Nanobody variants against a Coriobacteriia toxin

Target toxin: MLFEYDEHKNESNIEKHKVSFEEAQEIWDDPDLIVLPARKRGEKRKLAIGATYAAIFSVVHTMRGEAIRLISARRATEKEVRRYEQGKNER

Starting nanobody: QVQLVESGGGLVQAGGSLRLSCAASRYSLSRFDTAWFRRAPGKEREFVAAINRSGSSTYYADSVKGRFTISRDHAKNTVSLQMNSLRPEDTAVYYCAIGFPGMPLTEEEWYDYWGQGTRVTVSA

Here is the predicted structure of the unmutated complex.
């Protein structure tokens, strides 16, 4: 997987959410990762929900060519965790 | 880098059959939802069929329902499209595409990785 992000957005995300984009991108190694449409404002965005061994994260991203461009990342909410667990059970 | 390779296209007479295959070299297709799209000469690309990552759910465009069957072989790491009762209007380049689970399966904009396509020509 190829990843990219704006370094200033990563710094802001760490300050606000205590999660780096480098940590958050690890969810793409989760075989149970799910991706949902995200709210748009003129740009297609997606919400990835997946686990590391530390936590379940929600990551707003878009595709730029084959690269995953991270926009924001945080720990998943209870609703997002339930959606993630539902996806695992639909296997 | 994900590489998808379609195969099985060719020339066939109307009423005939073809089986298309989609294979990935670096990723297990069992992580992804998989779909077939096609582009006929002079037309926009359209949805044909999709299968979720486990193979438990399948979806078909109305124009191919009952004639085409999408299937998954986890052991071979392939997704196939069995095309029966072919018609001249099925003539198109057929594309395999994959995306992470959770997205609308019939909309091409949500598939992240695409093959180069395999040509199917159905003669009258």
């Amino acid at each position: 997987m190829l990843f990219e992000y704006d370094e200033h957005k990563n710094e802001s995300n760490i300050e606000k959410h205590k999660v780096s984009f480098e940590e958050a991108q690890e969810i793409w190694d989760d075989p149970d990762l799910i991706v949902l449409p995200a709210r748009k404002r003129g740009e297609k965005r997606k919400l990835a929900i997946g686990a590391t061994y530390a936590a379940i994260f929600s990551v707003v991203h878009t595709m730029r060519g084959e690269a995953i461009r991270l926009i924001s990342a945080r720990r998943a909410t209870e609703k997002e965790v339930r959606r993630y667990e539902q996806g695992k059970n639909e296997r | 880098q994900v590489q998808l390779v379609e195969s099985g296209g060719g020339l066939v007479q109307a009423g005939g059959s073809l089986r298309l295959s989609c294979a990935a070299s670096r990723y297990s297709l069992s992580r992804f939802d998989t779909a077939w799209f096609r582009r006929a000469p002079g037309k926009e690309r359209e949805f044909v069929a999709a299968i979720n990552r486990s193979g438990s759910s399948t979806y078909y465009a109305d124009s191919v329902k009952g004639r085409f069957t999408i299937s998954r072989d986890h052991a071979k790491n392939t997704v196939s499209l069995q095309m029966n009762s072919l018609r001249p209007e099925d003539t198109a380049v057929y594309y395999c595409a994959i995306g992470f689970p959770g997205m609308p399966l019939t909309e091409e904009e949500w598939y992240d990785y695409w093959g180069q396509g395999t040509r199917v020509t159905v003669s009258a």

The site centres on the toxin's I34–R39 strand and the strand residues K46 and M63. Around them lie helical W28 and loop residues including M1, D30, P31, K44 and R91. Numbering is sequential along each chain and follows no antibody scheme, and every change is in the nanobody. All structures and binding effects are computed, not measured, and may be mistaken.

1. Q: Might the S54W+S57R candidate be expected to bind the toxin more poorly? A: No; it is predicted to bind better. In CDR2, S54 only grazes target R91, whereas W54 rests against it and hydrogen-bonds to the backbone of target E90. Position 57 has no steady contact either way. The broad indole ring is the likelier contributor, though neither change is tested alone. Both enter the working design, the baseline for each next comparison.

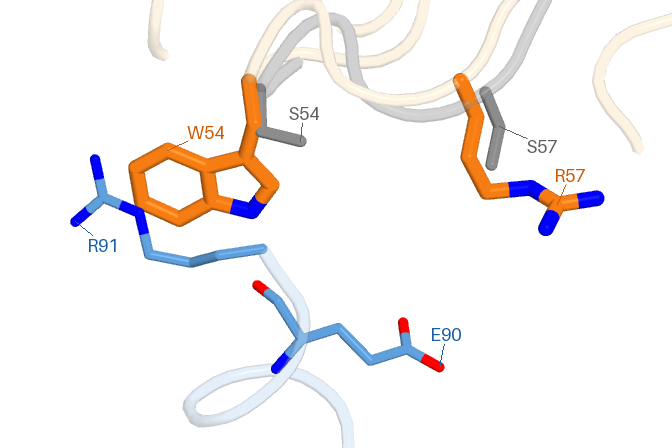
S54W+S57R near target E90 and R91, with old side chains gray, new ones orange and target residues blue. Each close-up shows one of several predicted models, with close polar atoms joined by dashes; the text counts only contacts that most of the models share.

2. Q: Does R31D+F100Y leave binding unchanged? A: No, predicted binding falls sharply. R31 in CDR1 hydrogen-bonds to the backbone of target W28 and D30, while F100 in CDR3 nestles among target M1, W28, L33 and V35. The candidate cannot be placed reliably. Plausibly, aspartate cannot replace arginine as a hydrogen-bond donor, or tyrosine's hydroxyl suits the greasy patch poorly.

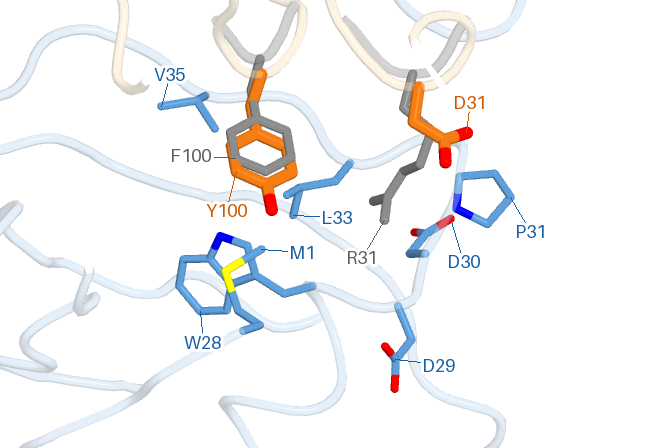
R31D+F100Y beside target M1, W28, D30, L33 and V35.

3. Q: What's the binding outcome of W54S+F100Y? A: A predicted reduction. Y100 keeps target W28, L33 and V35 but loses M1. S54 still touches target R91 and bonds to its backbone instead of E90's, while nanobody R53 now lies against that same arginine, bringing positive charges together. Either change could be responsible.

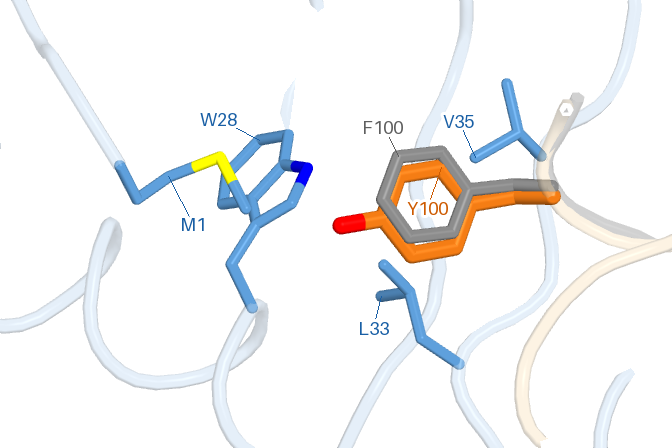
F100Y among target M1, W28, L33 and V35.

4. Q: Might R31W+F32W be expected to weaken binding? A: Yes, much poorer binding is expected. W31 leans on target P31 but gives up arginine's bonds to the W28 and D30 backbone. W32 loses a faint contact with target M1. Nanobody W110 gains a backbone hydrogen bond to target K46, but the bonds lost at position 31 probably matter more.

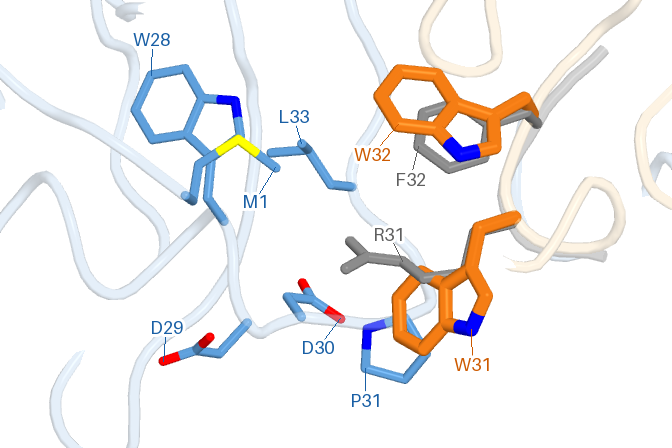
R31W+F32W near target M1, W28, D30 and P31.

5. Q: Does F100R+Y113L leave binding as it is? A: No, modelled binding drops steeply. The changes remove the F100 ring from the hydrophobic patch around target W28 and the Y113 ring from target M63. No dependable pose emerges, so the cost of burying arginine's charge in that patch is only an inference.

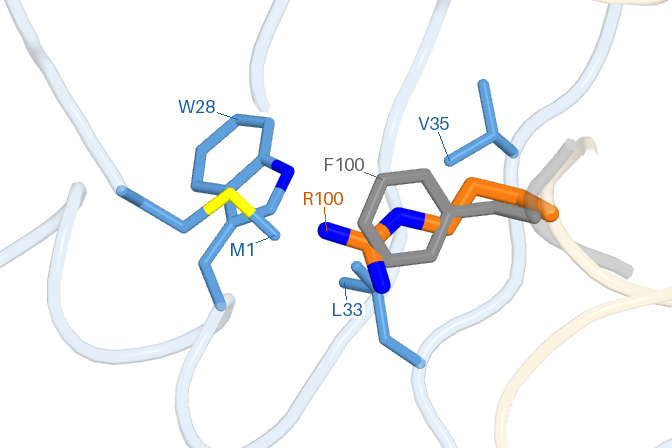
F100R laid onto the earlier design's pose, with target M1, W28, L33 and V35.

6. Q: What's the binding outcome of G99Q? A: A predicted improvement. Neither residue at this CDR3 position touches the toxin steadily, so direct contacts do not explain it. Nanobody W110 gains a backbone hydrogen bond to target K46, perhaps because replacing flexible glycine steadies the loop. Q99 joins the working design.

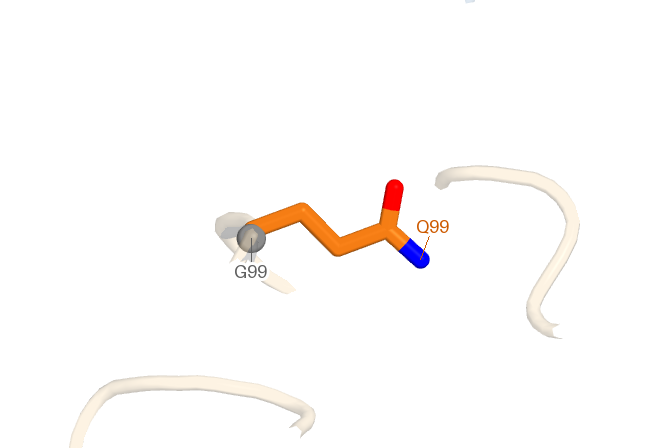
G99Q, with no target residue near enough to draw.

7. Q: Might the P104Y+D112M candidate be expected to bind more poorly? A: Yes, far poorer binding is predicted. In CDR3, P104 sits against target P37, and D112 forms a salt bridge with target K46 while touching M63. The candidate's placement is uncertain. Methionine cannot pair with lysine's charge, and losing proline may loosen the loop.

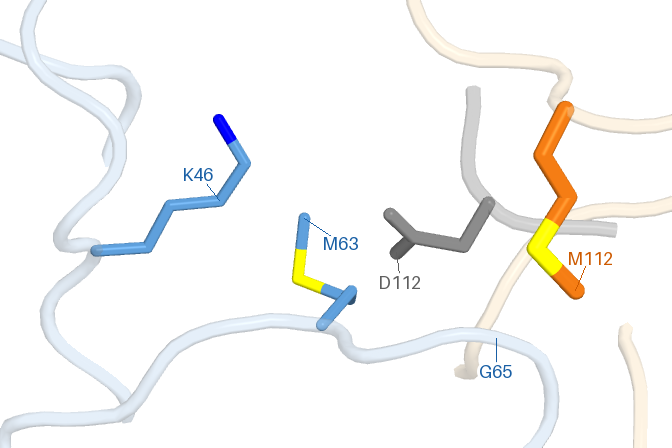
D112M near target K46, M63 and G65.

8. Q: Does D112Q leave binding unchanged? A: Yes, predicted binding is about the same. Q112 replaces the salt bridge to target K46 with a hydrogen bond and stays against target M63. A neutral polar partner for the lysine therefore seems sufficient. The working design keeps D112.

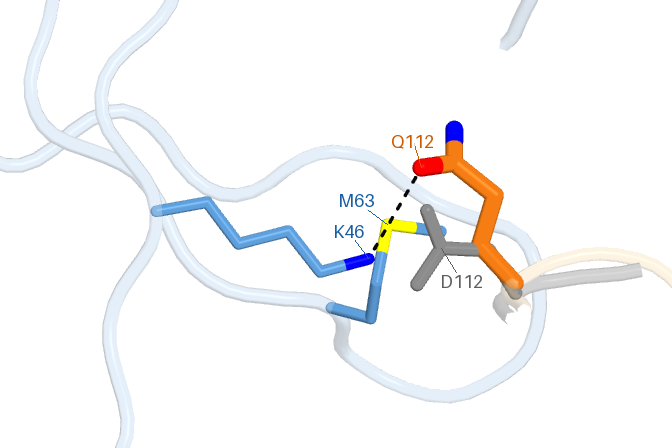
D112Q beside target K46 and M63.

9. Q: What's the binding outcome of F32L+D112R? A: A large predicted reduction. F32 only brushes target M1, whereas D112 pairs with target K46. Arginine would plausibly repel that lysine, but there is no trustworthy pose to confirm it, and L32 may also contribute.

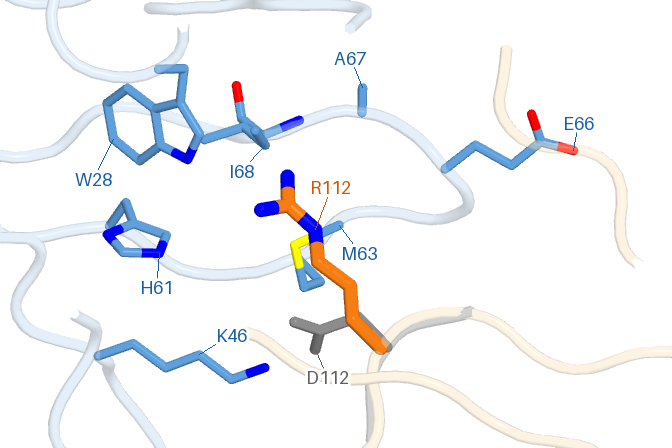
D112R laid onto the earlier design's pose, near target K46, M63 and E66.

10. Q: Might E109Y+Y113M be expected to weaken binding? A: No; stronger binding is predicted. In CDR3, Y109 gives up glutamate's salt bridge to target R39, keeps the backbone hydrogen bond to target K44 and now lies against that lysine. Nanobody D112 gains a salt bridge to K44 too, while M113 leaves target M63. Aromatic rings suit lysine's long carbon chain, so the closer fit around K44 may outweigh the losses. Both changes enter the working design.

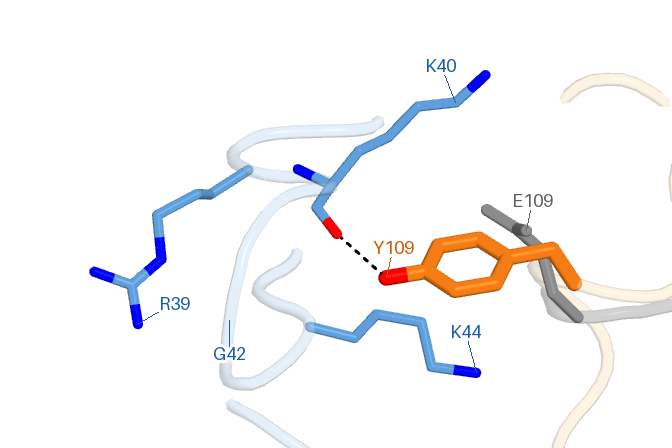
E109Y near target R39, K40, G42 and K44.

11. Q: Does W54E+M103V leave binding unchanged? A: No, computed binding goes down. E54 still touches target R91. In CDR3, V103 keeps target V35, L36 and P37 but loses K46 and the backbone-to-backbone hydrogen bond with V35. Nanobody P104 also slips off target P37. Short, branched valine may fit this strand less well, though its effect is not isolated.

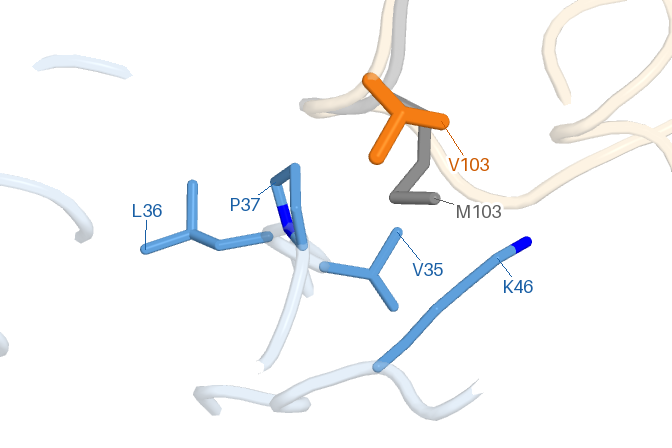
M103V against target V35, L36, P37 and K46.

12. Q: What's the binding outcome of R31H+Y111K? A: A steep predicted reduction. Histidine may be too short to reproduce R31's bonds to the backbone of target W28 and D30. Y111 hardly meets target K44, but lysine there could bring like charges close. With the pose unresolved, both explanations are tentative.

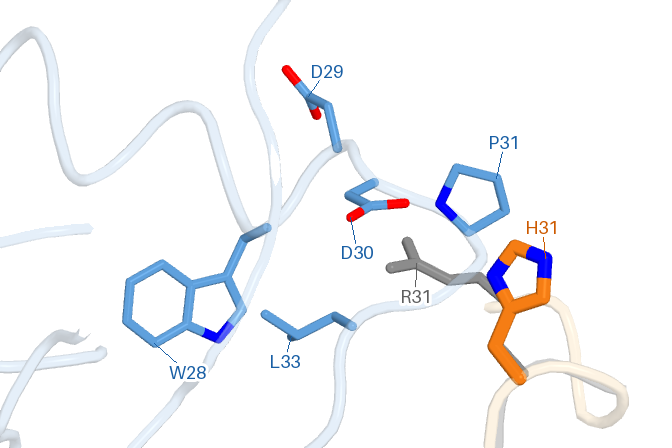
R31H laid onto the earlier design's pose, near target W28, D30 and P31.

13. Q: Might the S56G+M103F candidate be expected to bind more poorly? A: Yes, much weaker binding is expected. G56 loses serine's hydrogen bond to the backbone of target R91. F103 touches the same residues as methionine, yet its backbone bond to target V35 disappears, as does nanobody P104's contact with target P37. The valine candidate shares these last losses, suggesting that methionine's flexibility matters alongside its greasiness.

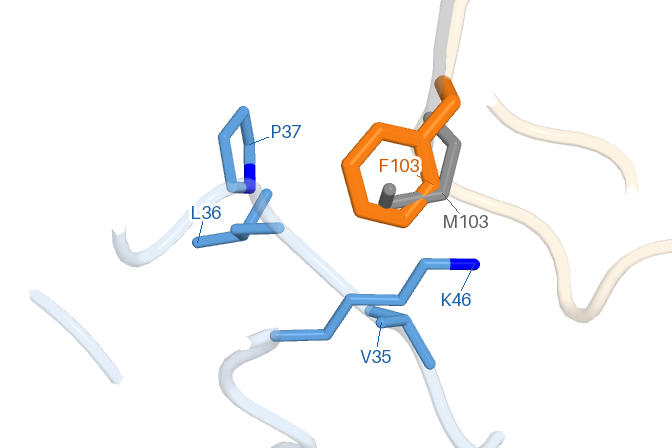
M103F against target V35, L36, P37 and K46.

14. Q: Does F100W+G102Y leave binding as it is? A: No, predicted binding declines. W100 loses target M1. Where G102 only skims the toxin, Y102 contacts target I34, G87 and E90, hydrogen-bonding to E90 and the G87 backbone. Nanobody V2 also gains a backbone bond to target E66. These gains leave the decline poorly explained, though the larger rings may strain the fit.

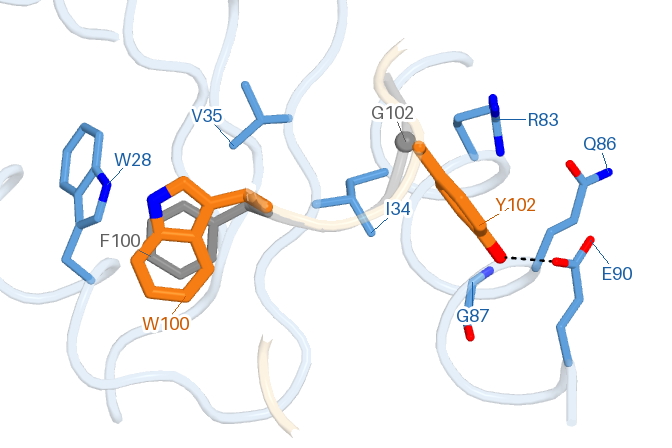
F100W+G102Y near target W28, I34, V35, G87 and E90.

15. Q: What's the binding outcome of G102W+Y109D? A: A large computed reduction. W102 reaches target I34, G87 and E90, but nanobody M103 loses its backbone bond to target V35. D109 keeps its backbone bond to target K44 and trades packing for a salt bridge, while nanobody D112 loses its own bridge to that lysine. Bulk at 102 may displace the loop, and the aspartates may compete.

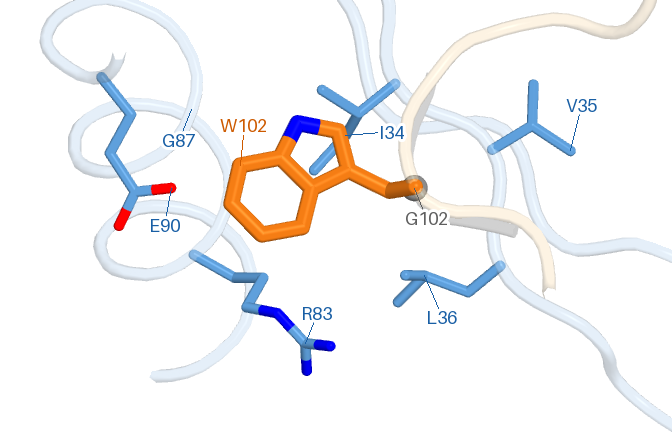
G102W near target I34, V35, G87 and E90.

16. Q: Might W110Q+D112Y be expected to weaken binding? A: Yes, far poorer binding is predicted. Q110 keeps the backbone bond to target K46 but loses tryptophan's packing against P37, K44 and K46. Y112 touches target M63 but bridges neither lysine. Nanobody Y109 lets go of target K44, and nanobody M103 loses its bond to target V35, suggesting that the pair unseats much of CDR3.

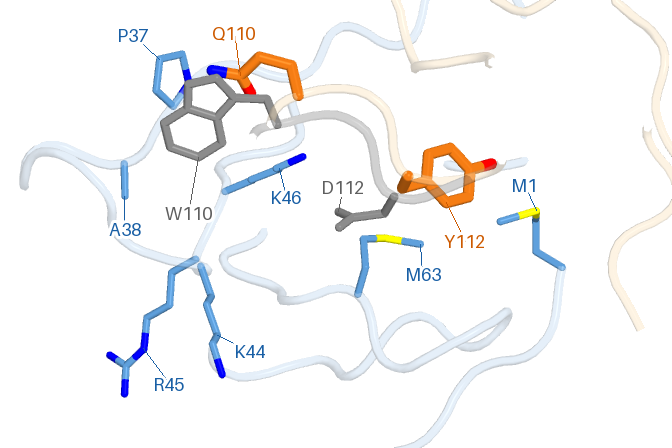
W110Q+D112Y near target P37, K44, K46 and M63.

The best design carries S54W+S57R+G99Q+E109Y+Y113M and is predicted to bind far better than the start.

Final nanobody: QVQLVESGGGLVQAGGSLRLSCAASRYSLSRFDTAWFRRAPGKEREFVAAINRWGSRTYYADSVKGRFTISRDHAKNTVSLQMNSLRPEDTAVYYCAIQFPGMPLTEEYWYDMWGQGTRVTVSA

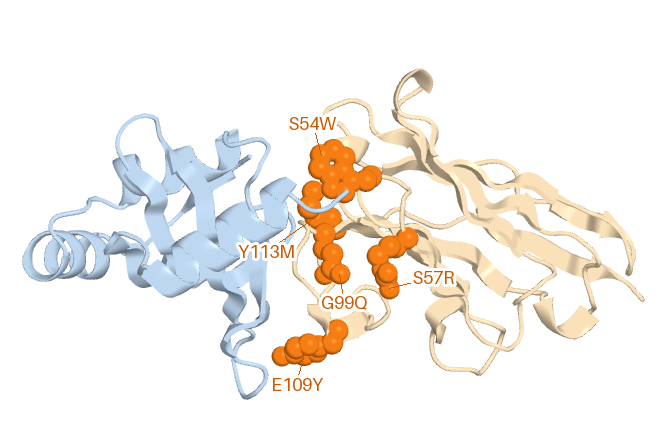
The whole final complex, with the target pale blue, the nanobody pale orange and side chains that differ from the start as orange spheres.

The predictions favor a CDR3 whose P101 and M103 backbones bond to target V35. They favor phenylalanine at 100 for the hydrophobic patch, flexible methionine at 103 along the strand, and aromatic rings at 109 and 110 against the target's K44 and K46 region. Position 112 appears to need a polar partner for target K46, with aspartate and glutamine comparable where tested. Glutamine is preferred to glycine at 99 despite making no steady contact. Outside CDR3, the favored design has R31 donating hydrogen bonds to the target backbone, and W54 and S56 holding target R91.

Since most changes come in pairs, blame for any one is provisional. Still, the predictions argue against replacing nanobody R31 or W110, adding polarity or bulk at 100, placing large rings at 102, using valine or phenylalanine at 103, or putting a positive or bulky hydrophobic side chain at 112.